Minibinder design against FabZ from Rhizobium rhizogenes

Target, the 3-hydroxyacyl-[acyl-carrier-protein] dehydratase FabZ: MTEDAKTSLSSADIIEIMKLLPHRYPFLMVDRIIEIDSDNSAIGIKNVTANEPQFTGHFPGSPIMPGVLLIEGMAQTAGAICARKDGIGGNLVYFMTIDNARFRKPVVPGDRVEFHVVKQKQRGTIWKFHCDAKVDGSVVAEADIGAMIVRKDPDQA

Starting binder, 66 residues: GRPPSENEQQLLDMAEFFKDEGKEEAAKMVRDYLKKNKYFSSSSIREVVFQTFSFIHPDLFFLFFN

The two are predicted to dock like this:
Amino acid sequence: MTEDAKTSLSSADIIEIMKLLPHRYPFLMVDRIIEIDSDNSAIGIKNVTANEPQFTGHFPGSPIMPGVLLIEGMAQTAGAICARKDGIGGNLVYFMTIDNARFRKPVVPGDRVEFHVVKQKQRGTIWKFHCDAKVDGSVVAEADIGAMIVRKDPDQA
Amino acid sequence: GRPPSENEQQLLDMAEFFKDEGKEEAAKMVRDYLKKNKYFSSSSIREVVFQTFSFIHPDLFFLFFN
Repeated sequence: MTEDAKTSLSSADIIEIMKLLPHRYPFLMVDRIIEIDSDNSAIGIKNVTANEPQFTGHFPGSPIMPGVLLIEGMAQTAGAICARKDGIGGNLVYFMTIDNARFRKPVVPGDRVEFHVVKQKQRGTIWKFHCDAKVDGSVVAEADIGAMIVRKDPDQA
Repeated sequence: GRPPSENEQQLLDMAEFFKDEGKEEAAKMVRDYLKKNKYFSSSSIREVVFQTFSFIHPDLFFLFFN
């Protein structure tokens, strides 16, 4: 299973993710991407830890991962596999739509969050993904995310 | 006539995406922008994205930042 899974499906470590996405600590929300099926689907991994800066303010004495950062992690996962497929990294990703967002359970330090993203449609550099965030097999958040990739300014004529 | 630039094509794709999503007013906003302007930069795209997102999700900032 493990050796065959690696040869059948691809993955991306943090070094590759940093080439695909412009995001950096503390706004880079994906440590690893596994089970990459081209730009059709993947699972992004975020290990939530107590030393992350958002927990100083969200909330003092009661660290809870902000729901907007879960949506951001889903979008980063989807954006990374789209950038990888096109061979174009480092471009900005802009939200166009965020539909059907639900936050079902709190996410806390110690949780390993899986961002399950499945592409629903694409037109050029614009895509829409159905996304679930899971912890220990349970859906903790979900959304349908539409976004676009905009190339960086300086390379263009 | 001439084929659209990359930026113009991206705006055309935005209009069709919004139409496909049933966001008819946002699609119209993009098409109106395309009619009123001849030249399109990356800042044109960012402006249109901001305007359409703010129109579609006017309450999103109130829910997540307040």

The site on FabZ runs from the helical residue Val68 across strands carrying Tyr94 to Asp99, Ile126 and Met148, and is bordered by the basic Lys121, Arg123, Lys128 and Arg151. The binder's first helix lies over the target's Met96, Ile126 and Arg123, its third over Tyr94, Phe95 and Met148, and its fourth near Ile98 and Val68.

All structures and binding outcomes here are computed, not measured, and may be mistaken. Each candidate is built on the template, the best design so far, and its changes are kept only if it outperforms that template.

1. For the binder carrying F18Y, D20E and F65Y, association is predicted to be favored over the starting design. Tyr18 keeps the packing on the target's Met96 and Thr97. The longer Glu20 forms salt bridges with both Lys121 and Arg123, where aspartate reached only Arg123. Tyr65, unlike the phenylalanine before it, settles against the target's Phe95 and hydrogen-bonds to its backbone. Either gain could matter, and all three changes enter the template.

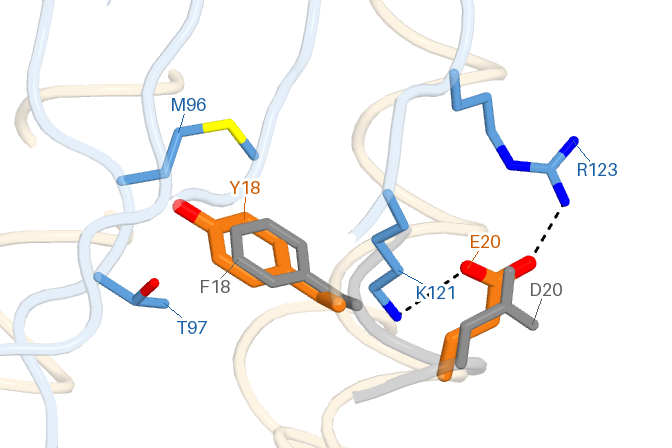
F18Y and D20E near the target's Met96, Thr97, Lys121 and Arg123, with old side chains gray, new ones orange and target residues blue. These views use one predicted model apiece and draw its polar contacts as dashes; some don't hold up in repeat predictions, and the text doesn't count them.

2. Predicted binding by the E6D, M14I, E20W and V49T variant trails that of the template. The shorter Asp6 loses the salt bridge to the target's Arg151, and Trp20 rests on Lys121 without pairing with any charge. Ile14 keeps methionine's partners, while the more polar Thr49 loses the target's Met96. No single loss can be blamed.

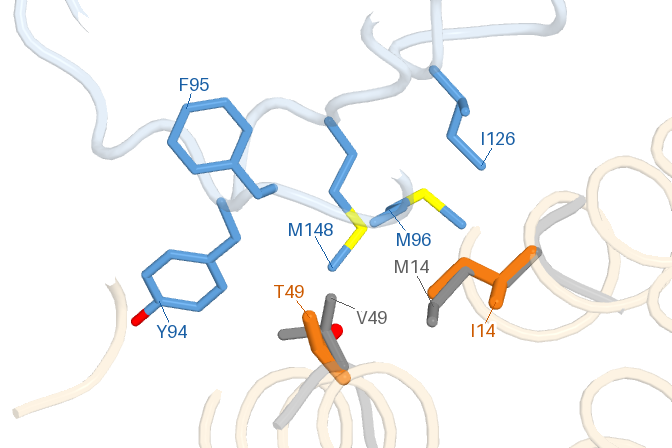
V49T and M14I with the target's Tyr94, Met96, Ile126 and Met148.

3. F50K makes the design a far stronger binder in the model. Phe50, in the third helix, packed on the target's Tyr94; lysine only grazes it, and the binder's Arg46 picks up Val150. These contacts do not explain so large a gain, though removing the ring may let the helix seat better. Lys50 joins the template.

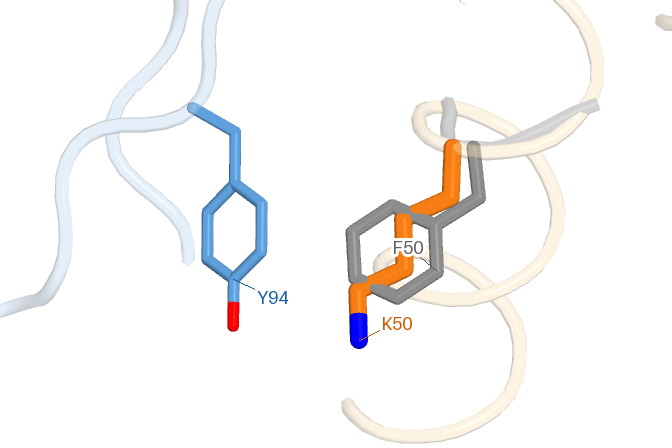
F50K beside the target's Tyr94.

4. With N7H, M14L and K23H, computed association is strongly disfavored relative to the template. His7 gains a hydrogen bond to the backbone of the target's Arg151, but the binder's Ser42 loses its own. Branched Leu14 no longer reaches the target's Met148, and His23 gives up lysine's salt bridge to Asp99. The losses plausibly outweigh the new bond.

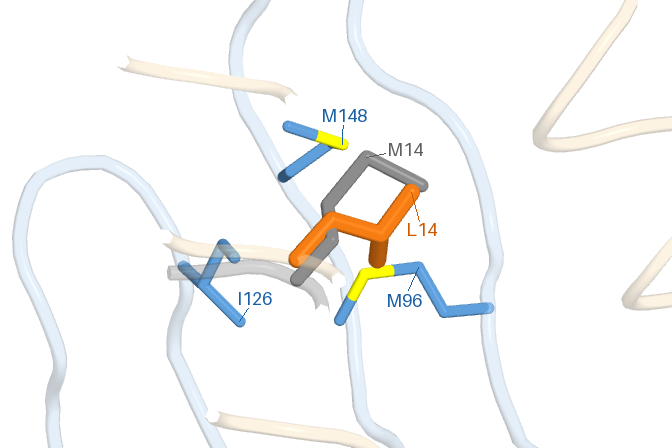
M14L with the target's Met96, Ile126 and Met148.

5. Modelled binding by the E20D, E21D and F64R variant falls behind the template's. Asp20 drops the bridge to the target's Lys121, while Asp21 keeps its pairing with Lys121 and Lys128. Phe64 sat among the target's Val68, Ile71, Phe95 and Ile98; arginine leaves this hydrophobic patch, a poor setting for a charge. The binder's Tyr65 also loses its backbone hydrogen bond.

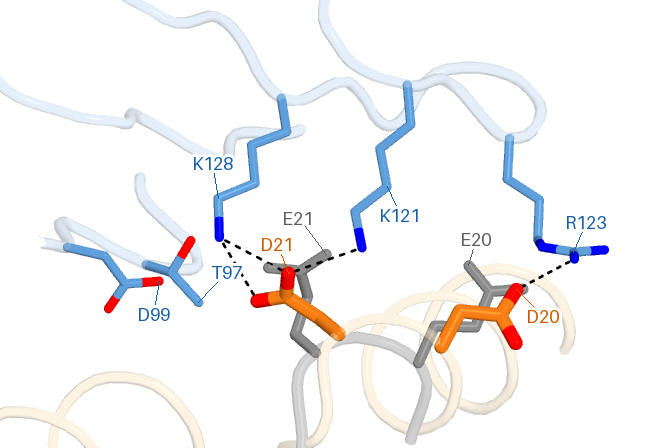
E21D and E20D near the target's Asp99, Lys121, Arg123 and Lys128.

6. E16V, E20V, R46H and F64W leave the design a weaker predicted binder. Val16 still lies against the target's Arg123, but uncharged Val20 forfeits its salt bridges. His46 hydrogen-bonds to the target's Tyr94 and lets go of Val150, and Trp64 trades packing on Ile71 for a hydrogen bond to Glu72. The new polar contacts apparently do not cover the losses.

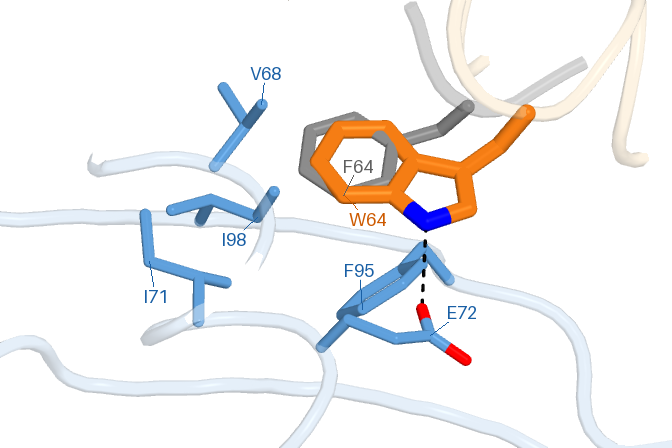
F64W among the target's Val68, Ile71, Glu72, Phe95 and Ile98.

7. For the binder carrying Q10R, association is predicted to be less favorable than for the template. Gln10, in the first helix, hydrogen-bonded to the target's Thr125 and Ile149 backbone and packed on Met148. Arginine merely brushes them, and the binder's Ser42 loses bonds to Arg151 and Asp153. A compact neutral amide seems to fit here better than a long cation near the target's Arg151.

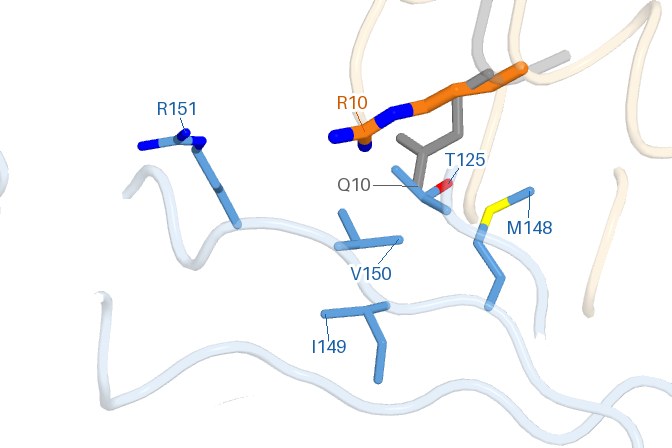
Q10R with the target's Thr125, Met148, Ile149 and Arg151.

8. Computed binding by the D13S, L60S, F64L and Y65D variant lags far behind the template's. Ser13 stays against the target's Arg123, but Ser60, Leu64 and Asp65 make no lasting contact. The binder's C-terminal end thus releases the target's Val68, Ile71, Tyr94, Phe95 and Ile98, probably because too much nonpolar surface goes at once.

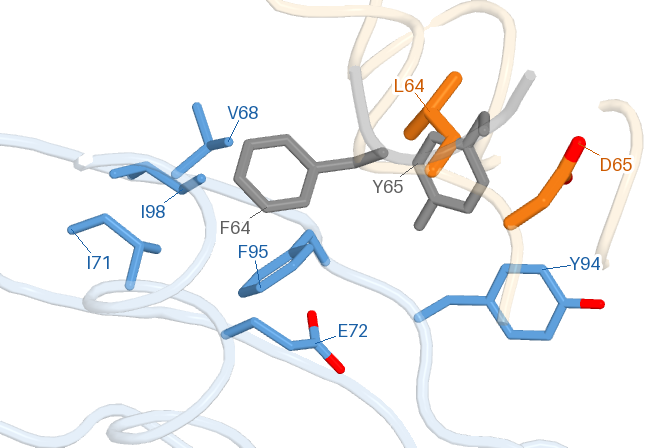
F64L and Y65D with the target's Val68, Ile71, Tyr94, Phe95 and Ile98.

9. D13W, E20D, E21R and K50Y give a far weaker binder in the model. No reliable complex emerges, so the new contacts are unknown. Arg21 puts a positive charge where glutamate paired with the target's Lys121 and Lys128, and Tyr50 restores a ring where removing one helped. Both are plausible liabilities.

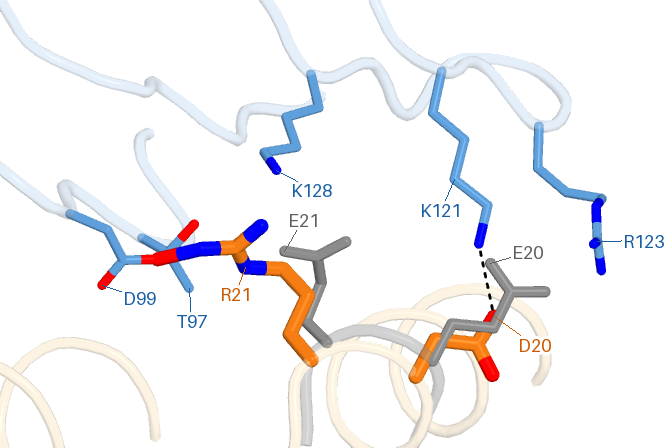
E21R and E20D near the target's Asp99, Lys121, Arg123 and Lys128.

10. With Y65L, predicted association is disfavored relative to the template. Tyr65, in the binder's tail, packed on the target's Tyr94 and hydrogen-bonded to the Phe95 backbone; leucine holds neither. This lone change suggests that hydrophobicity is not enough here, and that tyrosine's ring and hydroxyl together secure the tail.

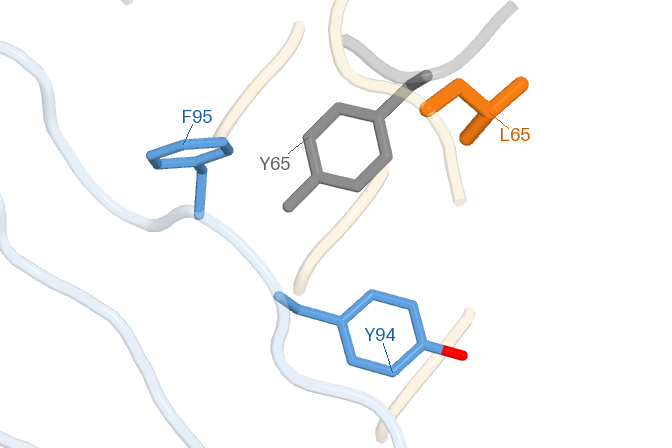
Y65L beside the target's Tyr94 and Phe95.

11. Expected binding by the F17W, E21P, K23Q and I45L variant falls well short of the template's. The model cannot place it with confidence. Trp17 enlarges a ring that lay among the target's Met96, Lys121, Ile126 and Lys128, and Leu45 reshapes the contact with Met148 and Val150. Pro21 and Gln23 remove charges that formed salt bridges, and proline may also disturb the helix.

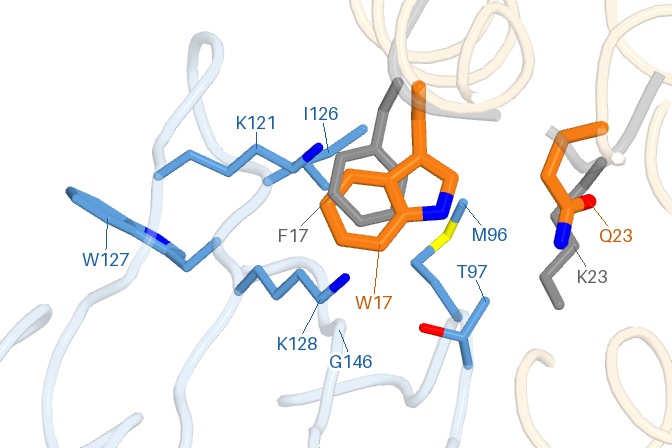
F17W and K23Q with the target's Met96, Thr97, Lys121, Ile126 and Lys128.

12. Y18E, S42Y, F53L and F64T leave the design a much weaker predicted binder. Its placement is again uncertain. The changes strip away rings that covered the target's Met96, Phe95 and Ile98, and put a bulky tyrosine where the small Ser42 hydrogen-bonded to Arg151 and Asp153. Lost packing and crowding could both contribute.

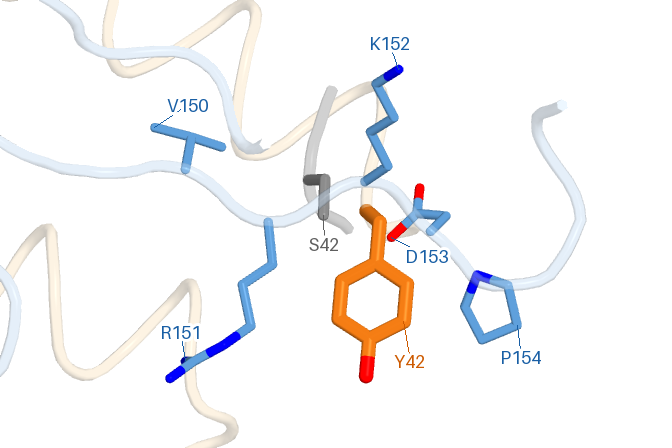
S42Y, laid onto the template's pose, near the target's Val150, Arg151 and Asp153.

13. For the binder carrying F64L, computed association is on par with the template. Leucine keeps the target's Val68 and Phe95 while losing Ile71 and Ile98. A smaller hydrophobic side chain seems sufficient, so this change alone is unlikely to explain candidate 8. The template retains Phe64.

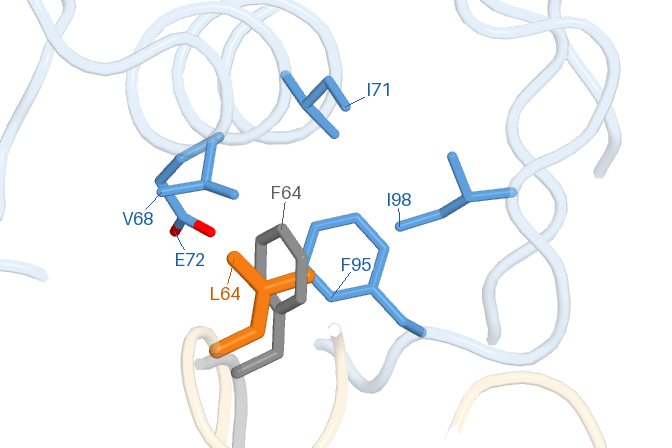
F64L among the target's Val68, Ile71, Phe95 and Ile98.

14. Predicted binding by the D13N, E20K and Y65A variant trails the template's by a wide margin. No dependable binding mode is found. Asn13 removes a negative charge beside the target's Arg123, Lys20 would face Lys121 and Arg123 with a like charge, and Ala65 lacks the ring and hydroxyl that engaged Tyr94 and Phe95.

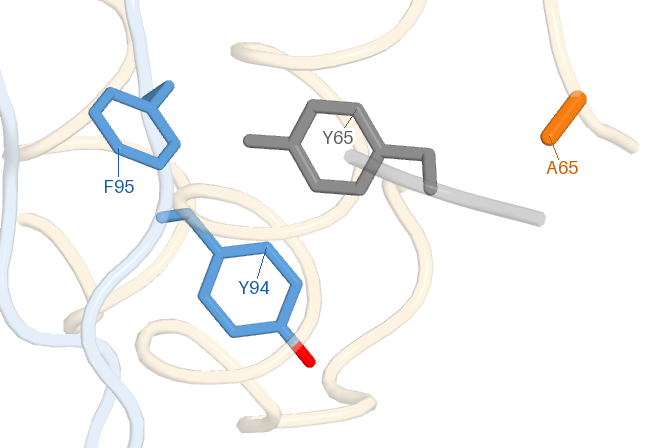
Y65A, laid onto the template's pose, beside the target's Tyr94 and Phe95.

15. N7A, E47F, S54K and L63Y make the design a stronger binder in the model. Ala7 gives up a marginal contact with the target's Asp153, positions 47 and 54 have no steady partner before or after, and Tyr63 packs on Val68 as leucine did. The contacts leave the gain unexplained; it may arise within the binder's own fold. All four changes enter the template.

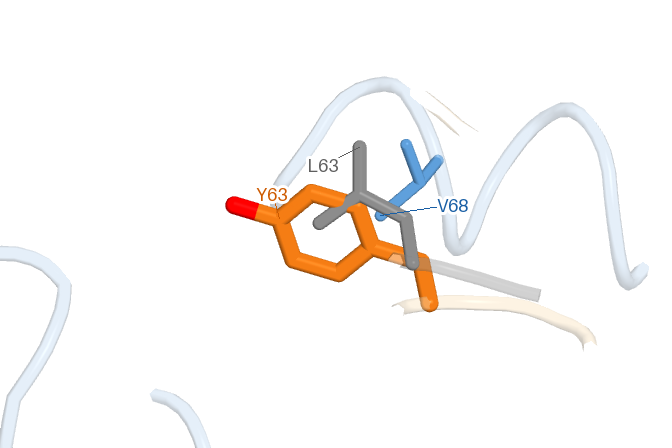
L63Y beside the target's Val68.

16. With E6R, Y18A, Y63I and F64Y, predicted association is heavily disfavored relative to the template. The modelled complex is too uncertain to yield contacts. Arg6 reverses a charge that paired with the target's Arg151, and Ala18 removes the ring over Met96 and Thr97. Ile63 and Tyr64 alter the packing around the target's Val68, so several causes are possible.

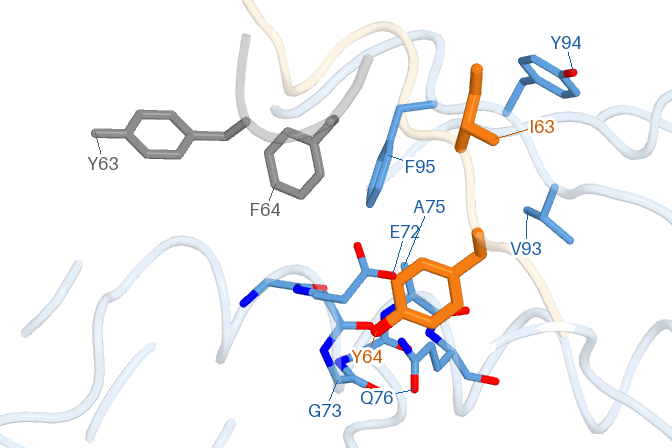
F64Y and Y63I, laid onto the template's pose, near the target's Ile71, Glu72, Tyr94 and Phe95.

17. Modelled binding by the E6D, Y18F and L60G variant is far below the template's. Phe18 keeps tyrosine's partners, but Asp6 loses the target's Arg151 and Gly60 loses Ile98. Glycine also tends to loosen helices, which makes L60G a reasonable suspect, although it is not tested alone.

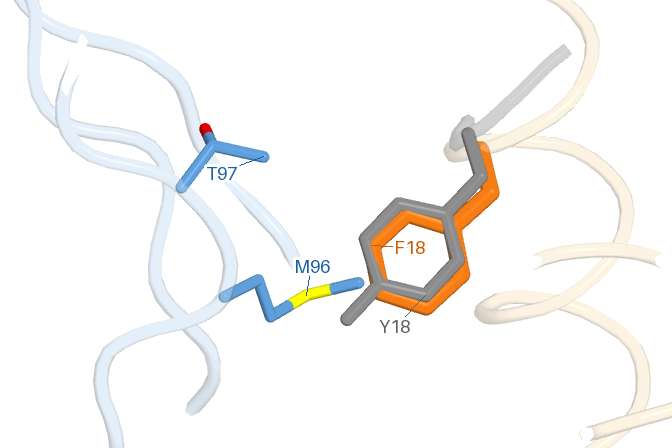
Y18F with the target's Met96 and Thr97.

18. E16Y, I56Q and Y65M leave the design a weaker predicted binder. Tyr16 stays on the target's Arg123, and Gln56 turns a glancing contact into a hydrogen bond to the Met96 backbone. Met65 packs on the target's Tyr94 and Phe95 but lacks tyrosine's hydrogen bond, a loss shared with Y65L that may account for the decline.

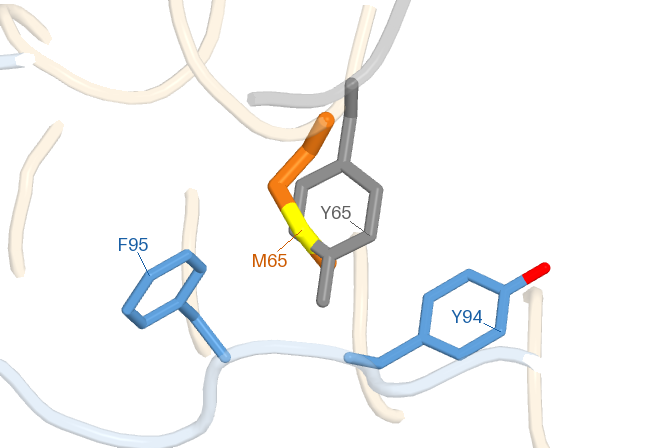
Y65M beside the target's Tyr94 and Phe95.

19. For the binder carrying E6P, E20D and Y63F, computed association roughly matches the template. Pro6 loses the salt bridge to the target's Arg151, and Asp20 keeps only Arg123, while Phe63 extends its packing from Val68 to the target's Phe27 and Leu69. Either the lost bridges matter little or the added packing offsets them. The template is unchanged.

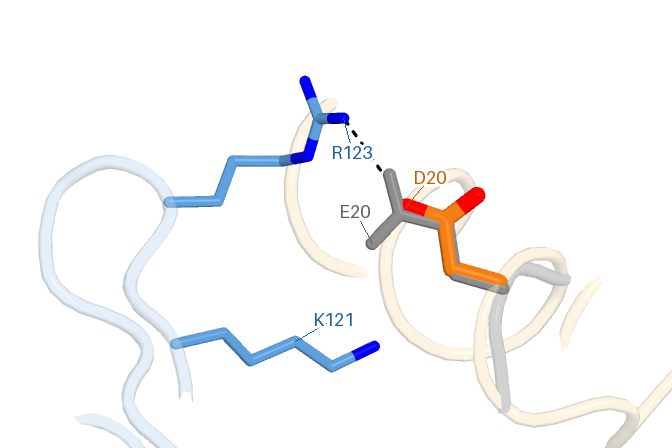
E20D near the target's Lys121 and Arg123.

The best design is candidate 15, which carries N7A, F18Y, D20E, E47F, F50K, S54K, L63Y and F65Y. It has a confidently modelled interface and is predicted to bind far better than the starting design.

Final sequence: GRPPSEAEQQLLDMAEFYKEEGKEEAAKMVRDYLKKNKYFSSSSIRFVVKQTFKFIHPDLFFYFYN

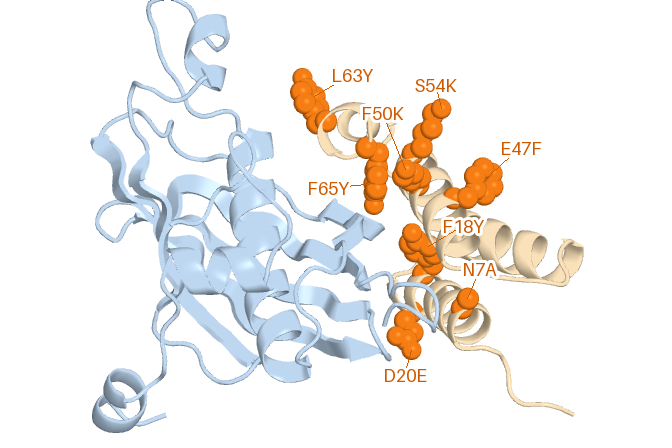
The final complex, with the target pale blue, the binder pale orange and side chains that differ from the start as orange spheres.

The predictions favor a binder that covers FabZ's exposed strands with hydrophobic side chains. Binder residues Met14, Phe17 and Tyr18 lie on the target's Met96, Ile45 and Val49 on Met148, and Phe53, Leu60 and Phe64 on Ile98. Position 64 tolerates leucine. Single changes give the clearest preferences: glutamine over arginine at 10, tyrosine over leucine at 65, both making backbone hydrogen bonds, and lysine over phenylalanine at 50.

Around this core, the models favor acids at binder positions 20 and 21 facing the target's Lys121, Arg123 and Lys128, a lysine at 23 facing Asp99, and a small hydrogen-bonding residue at 42. These preferences rest on grouped changes and are less certain. On the same evidence, the predictions argue against positive charges opposite the target's basic border, polar or charged replacements at 64, and shrinking Leu60 to serine or glycine.